User: A methionine on a strand, with two phenylalanines nearby, marks this site on the Protein PBDC1 homolog from Dikarya. My starting design is a 67-residue minibinder.

Target: MDPIQSMSTSGGQLPAGMSAEETTNLEDEKQMEKQFAVKTVQHLETYWAILERVRGSTLRLTKLDDDIYEHLKTDFPEFDPAAVIDEDEMKSKTGKERWRKFMMAYEKKVEDYNFGTMLRNSPKVEYEQDTTLFVPRMQFYAVEIARNKSGLNDWIFEKAEAEKAKGK

Starting binder: MSEEEELRAVRALVDEVAREVERQSGKPRRSRRSRRLLEAVVSVFYRYAKKKFGPGPLFRHLLRFFQ

How do they meet?

Expert: All structures and outcomes here are computed predictions, not measurements. The binder's second helix covers that methionine, target Met118, along with target Phe36 and Phe134, while its first helix lies against target Val38. Each step is compared with the working design, the best so far.

User: Binder loop residue Phe59 rests against target Glu33. Is Phe59→Gln likely to strengthen binding?

Expert: No, probably neutral, so it is not kept. Gln59 only grazes target Glu29, but the binder shifts and its Leu58 takes up target Glu33, which may compensate.

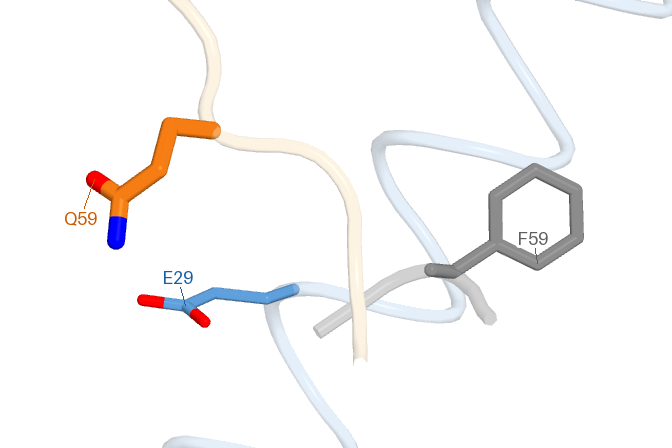
Phe59→Gln near target Glu29, with the old side chain gray, the new one orange and target residues blue. In every panel, a dashed line is a polar contact in that particular model; the description keeps to bonds found in a majority of the models.

User: Binder Arg30 pairs with target Glu45, Tyr48 meets target Phe134, and Arg64 brushes target Ile4 and Met7. Do Arg30→Glu, Tyr48→Phe and Arg64→Val make predicted binding less effective?

Expert: Yes, less effective. Phe48 keeps its contact, but Glu30 and Val64 have no steady partner. Reversing a charge beside target Glu45 is a plausible cause, though it is not isolated.

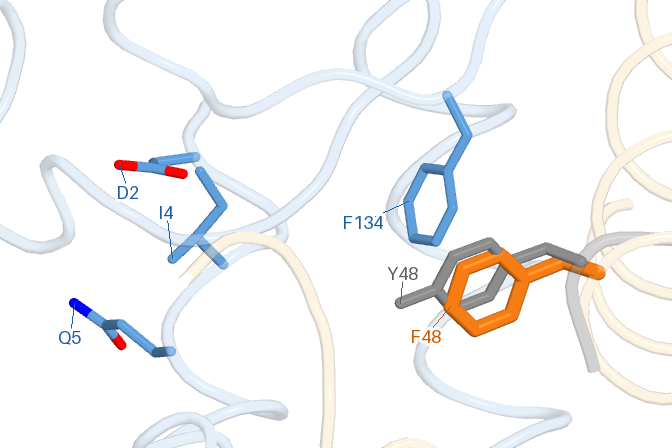
Tyr48→Phe with target Ile4 and Phe134.

User: Glu20, in the binder's first helix, lies against target Val38. Is Glu20→His expected to improve binding, or be a liability?

Expert: A large predicted liability. The binder can no longer be placed with confidence, so there are no contacts to explain why.

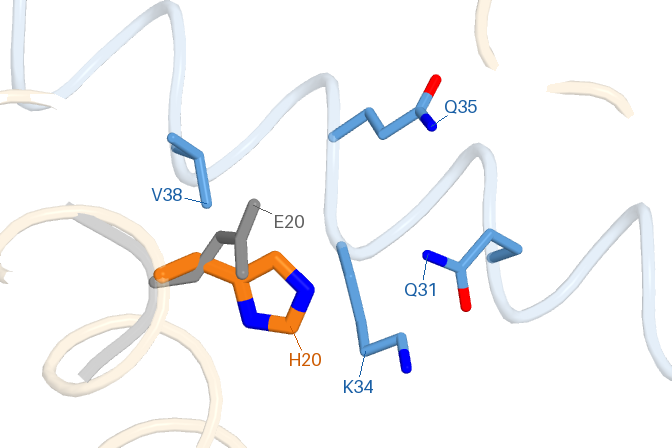
Glu20→His with target Lys34, Gln35 and Val38.

User: Ser43, in the binder's second helix, touches target Gln129. Classify Ser43→Phe by its predicted effect on affinity.

Expert: Affinity-enhancing in the model, and it joins the working design. Phe43 meets the same glutamine, probably covering more of it, and in the shifted pose binder Glu20 hydrogen-bonds to target Gln35.

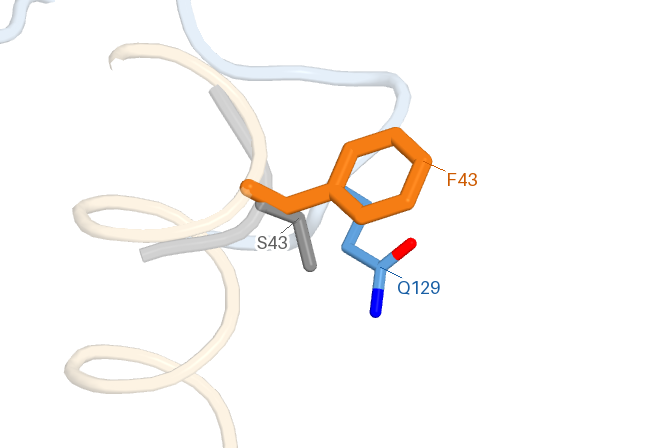
Ser43→Phe beside target Gln129.

User: Binder Phe45 sits among target Phe36, Ala37, Thr40, Met118 and Phe134, while loop residue Phe65 now lacks a steady partner. Suppose Phe45→Leu and Phe65→His were present. Would predicted binding be poorer?

Expert: No, better, and both carry forward. Leu45 keeps all those contacts except Thr40, and His65 hydrogen-bonds to target Lys30. Either an easier fit in the hydrophobic patch or the new bond could be responsible.

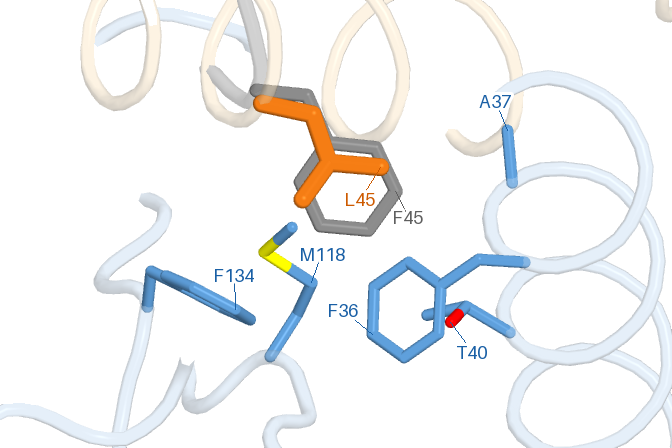
Phe45→Leu among target Phe36, Met118 and Phe134.

User: Lys52, in the binder's second helix, has no lasting contact. Would ordering Lys52→Tyr give me a better predicted binder?

Expert: No, an equivalent one, so Lys52 stays. Tyr52 skims target Lys91, while binder Glu16 loses its salt bridge to target Lys34.

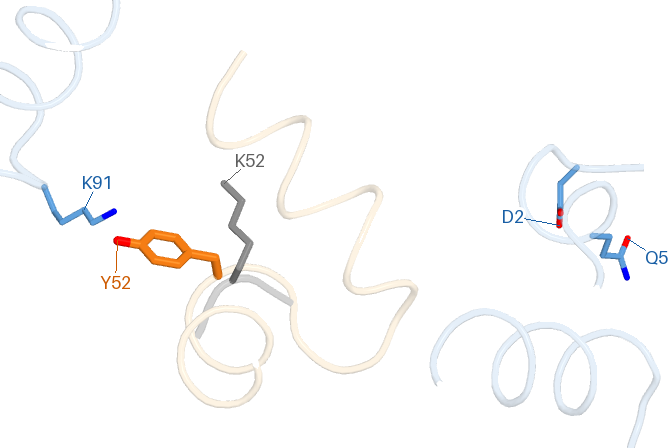
Lys52→Tyr near target Lys91.

User: Binder Glu16 pairs with target Lys34, Arg36 pairs with target Glu128, and Ala40 touches that same glutamate. Are Glu16→Trp, Arg36→Ile and Ala40→His likely to strengthen binding?

Expert: No, they probably weaken it greatly. No reliable pose emerges. Removing two salt bridges and crowding position 40 are possible causes.

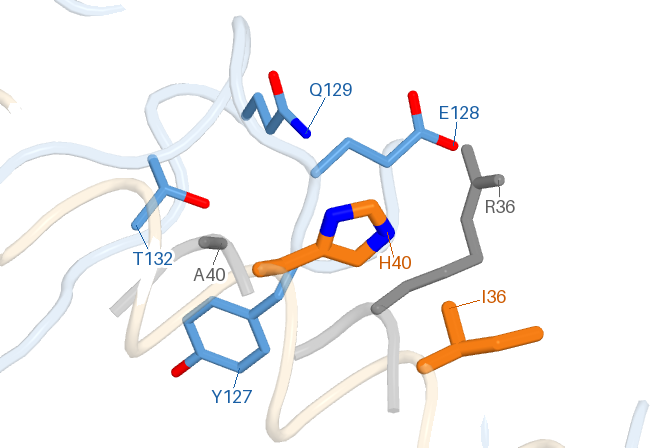
Ala40→His and Arg36→Ile near target Tyr127 and Glu128.

User: At those same two positions facing target Glu128, do Arg36→Lys and Ala40→Ile render the binder less effective in the model?

Expert: Yes, less effective. Lys36 keeps the salt bridge, and Ile40 reaches target Tyr127, Glu128, Gln129 and Thr132. However, the binder's first helix loses contacts at Glu16 and Val21, suggesting that the added bulk displaces it.

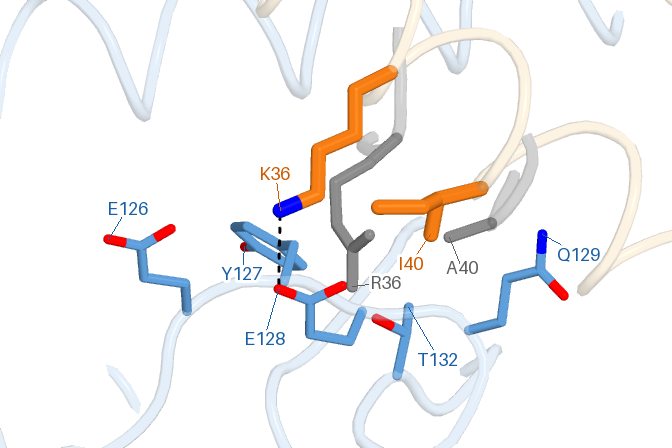
Ala40→Ile and Arg36→Lys with target Tyr127, Glu128 and Thr132.

User: Binder Leu45 occupies the hydrophobic patch, and loop residue Leu58 grazes target Glu33. Do Leu45→Met and Leu58→Phe improve predicted binding, or are they a liability?

Expert: Neither; they are neutral and are set aside. Met45 holds the patch apart from target Phe134, and Phe58 finds no steady partner. Another flexible hydrophobic chain seems acceptable at 45.

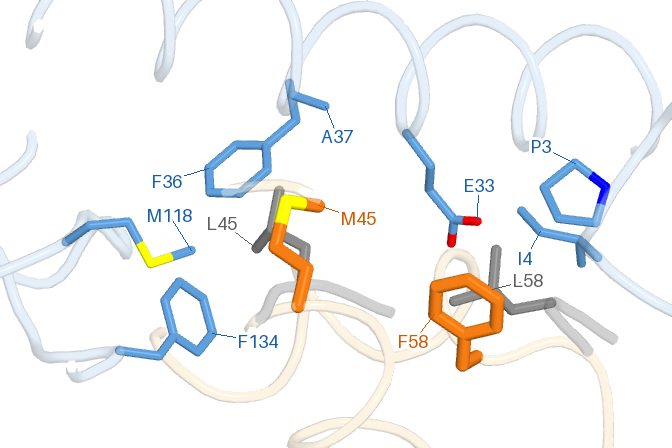
Leu45→Met and Leu58→Phe with target Glu33, Phe36 and Met118.

User: Binder Val41 touches target Thr40, Val41 and Met118, next to Leu45's patch, and binder Arg30 still pairs with target Glu45. How would you classify Arg30→Lys with Val41→Ile and Leu45→Tyr?

Expert: Strongly affinity-reducing, by prediction. Ile41 adds target Leu44, but Lys30 loses the salt bridge and Tyr45 loses target Ala37 and Phe134. A rigid, polar-tipped ring may suit the patch poorly, though any of the three could contribute.

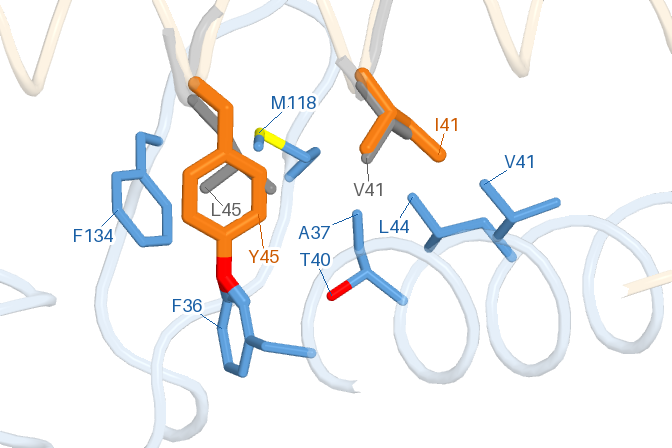
Val41→Ile and Leu45→Tyr with target Phe36, Leu44 and Met118.

User: Binder Tyr48 leans on target Phe134, and His65 bonds to target Lys30. With Tyr48→Arg and His65→Asp, would you expect a poorer binder?

Expert: No, about as good as before, and neither is kept. Arg48 still meets Phe134, presumably through its long carbon chain. Asp65 loses Lys30, perhaps offset by new contacts from binder Phe59 and Phe66.

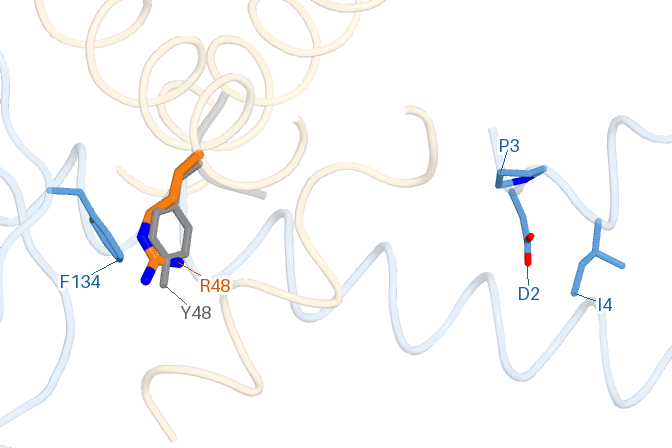
Tyr48→Arg beside target Phe134.

User: Binder Glu20 touches target Val38, and Ala40 touches target Glu128. Would ordering Glu20→Leu with Ala40→Leu give me a better binder?

Expert: No, a far worse one is predicted. Both leucines touch more target residues, but the pose moves and binder Gln24 loses its hydrogen bond to target Gln42. Local gains apparently cost the wider fit.

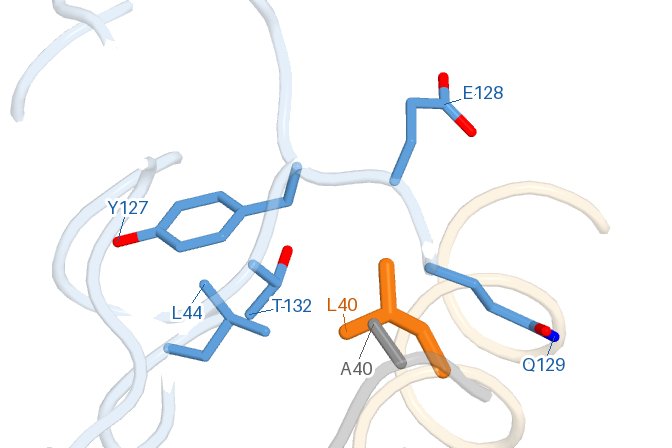
Ala40→Leu with target Tyr127, Glu128, Gln129 and Thr132.

User: Binder Lys52 has no steady partner, while His65 has target Lys30. Is Lys52→Gln with His65→Asp likely to strengthen binding?

Expert: No, probably neutral, so the working design stands. Gln52 just reaches target Lys96. The Lys30 bond goes again, but binder Phe66 gains target Asn114 and Gly116, which may balance it.

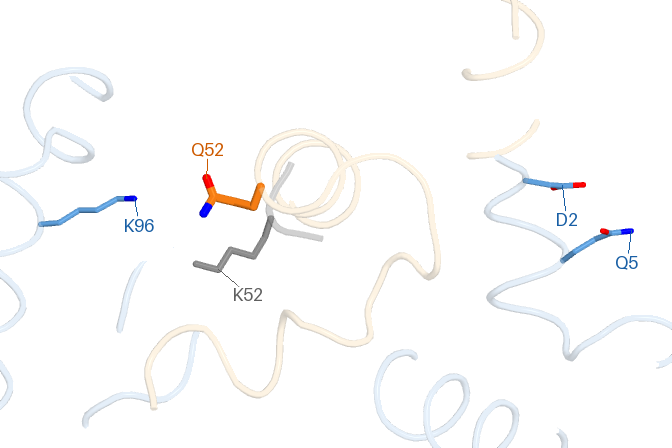
Lys52→Gln near target Lys96.

User: Binder Arg36 forms a salt bridge with target Glu128. Does Arg36→Asn make modelled binding less effective?

Expert: No; equally effective, and Arg36 stays. Asn36 hardly reaches target Tyr127 and Glu128, so the bridge seems dispensable, as charge pairs exposed to water often are.

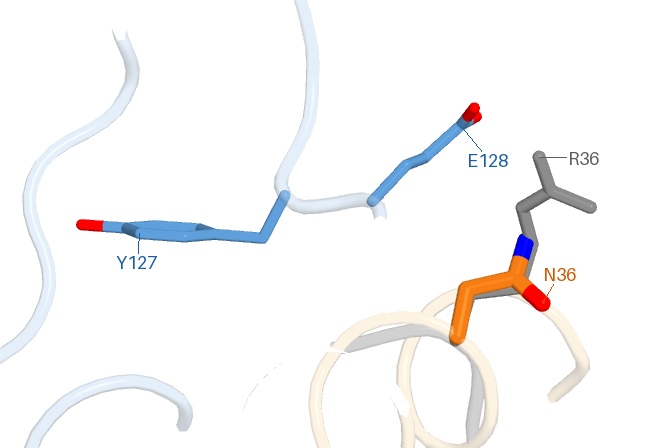
Arg36→Asn near target Tyr127 and Glu128.

User: Binder Leu37 touches target Val41, Leu44, Glu45 and Tyr127, Leu38 touches target Val41, and loop residue Leu63 has no steady contact. Should I expect Leu37→Lys, Leu38→Val and Leu63→Pro to improve binding, or be a liability?

Expert: They improve predicted binding, and all three are kept. Lys37 lies along target Leu44 and Trp48, binder Val38 retains target Val41, and Pro63 stays unengaged. Binder Arg33 switches its salt bridge from target Glu52 to Glu163, despite nearing target Lys159. The helix may sit better, but no single substitution can be credited.

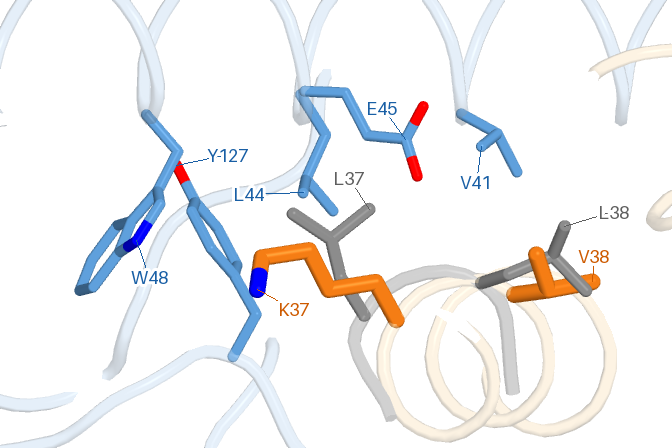
Leu37→Lys and Leu38→Val with target Val41, Leu44 and Trp48.

User: Binder Leu45 fills the patch, Phe59 holds target Glu33, and Arg64 now meets target Met32, Phe36, Phe115 and Gly116. Classify the variant with Leu45→Arg, Phe59→Lys and Arg64→Met.

Expert: Neutral for predicted affinity, so it is not adopted. Arg45 keeps the patch contacts and pairs with target Glu33, which Lys59 lets go. Met64 preserves the backbone bond to target Gly116. Gains and losses may cancel.

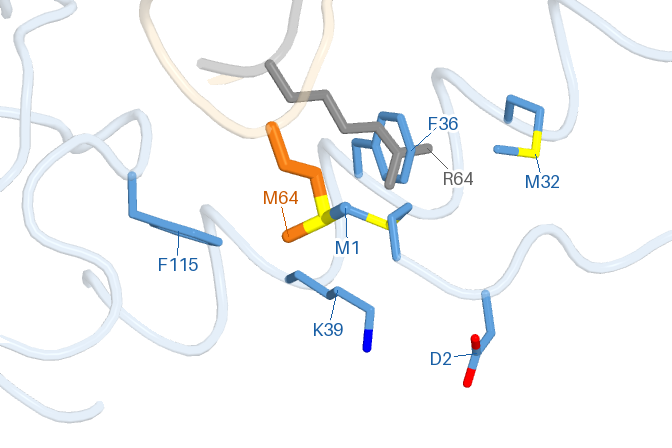
Arg64→Met with target Phe36, Lys39 and Phe115.

User: Binder Ala40 touches target Glu128, binder Val41 meets target Thr40, Val41 and Met118, and binder Leu58 rests on target Glu33. Suppose Ala40→Leu, Val41→Leu and Leu58→Gly were present. Would predicted binding be poorer?

Expert: Yes, much poorer. Leu40 and Gly58 make only glancing contact, and Leu41 trades target Thr40 for Leu44 and Tyr127. Bulk at 40 is again a suspect, though the other substitutions may matter too.

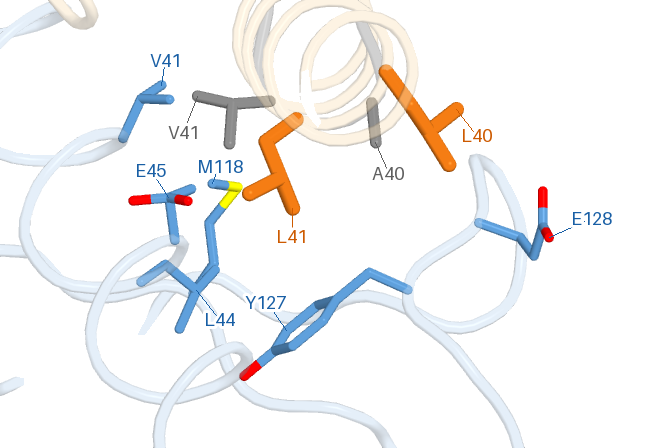
Val41→Leu and Ala40→Leu with target Met118, Tyr127 and Glu128.

User: With binder Ala40 still against target Glu128, would ordering Ala40→Ser give me a better binder?

Expert: No, an equivalent one is predicted, so alanine stays. Ser40 adds a hydrogen bond to the backbone of target Gln129, which perhaps only repays the cost of shedding water.

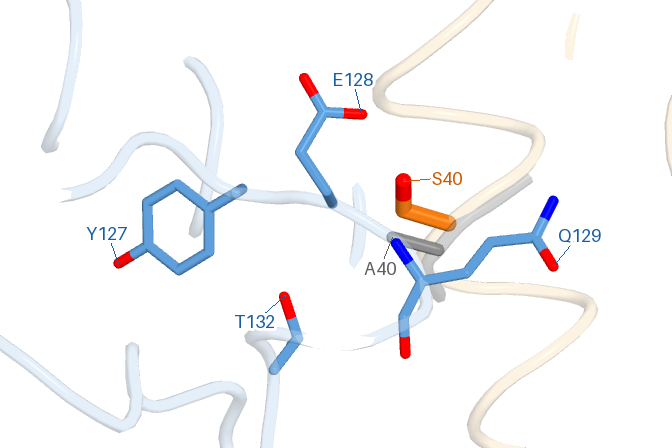
Ala40→Ser with target Glu128 and Gln129.

User: Which design comes out best, and what does this target want?

Expert: The best carries Leu37→Lys, Leu38→Val, Ser43→Phe, Phe45→Leu, Leu63→Pro and Phe65→His. It is predicted to bind far better than the start, with a confidently modelled interface.

Final binder: MSEEEELRAVRALVDEVAREVERQSGKPRRSRRSRRKVEAVVFVLYRYAKKKFGPGPLFRHLPRHFQ

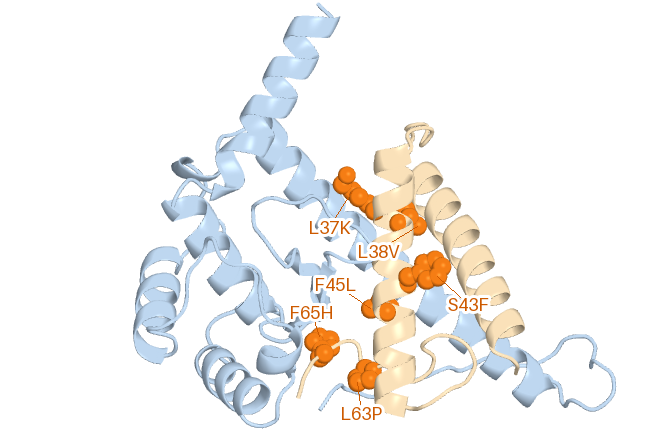
The final complex, with the target pale blue, the binder pale orange and side chains that differ from the start as orange spheres.

The predictions favor a compact hydrophobic face, binder Val41, Val44 and Leu45, over target Met118 and its neighbors. Flexible methionine or arginine also appears tolerated at 45. Around that core, they favor phenylalanine at 43 against target Gln129, the only gain isolated to one substitution, and the combination that lays binder Lys37 along target Leu44 and Trp48.

In the binder's first helix, Val17, Glu20 and Val21 cover target Val38, and Gln24 bonds to target Gln42. The binder's tail adds backbone hydrogen bonds and sets Phe66 against target Phe134, while positions 36, 52, 59 and 65 accept the polar replacements seen in the neutral variants.

The predictions favor keeping Glu20 and a small residue, alanine or serine, at 40. Every variant with something larger there fares worse, although each carries other substitutions too. With the same caveat, they disfavor replacing binder Arg30, enlarging binder Val41 or putting tyrosine at 45.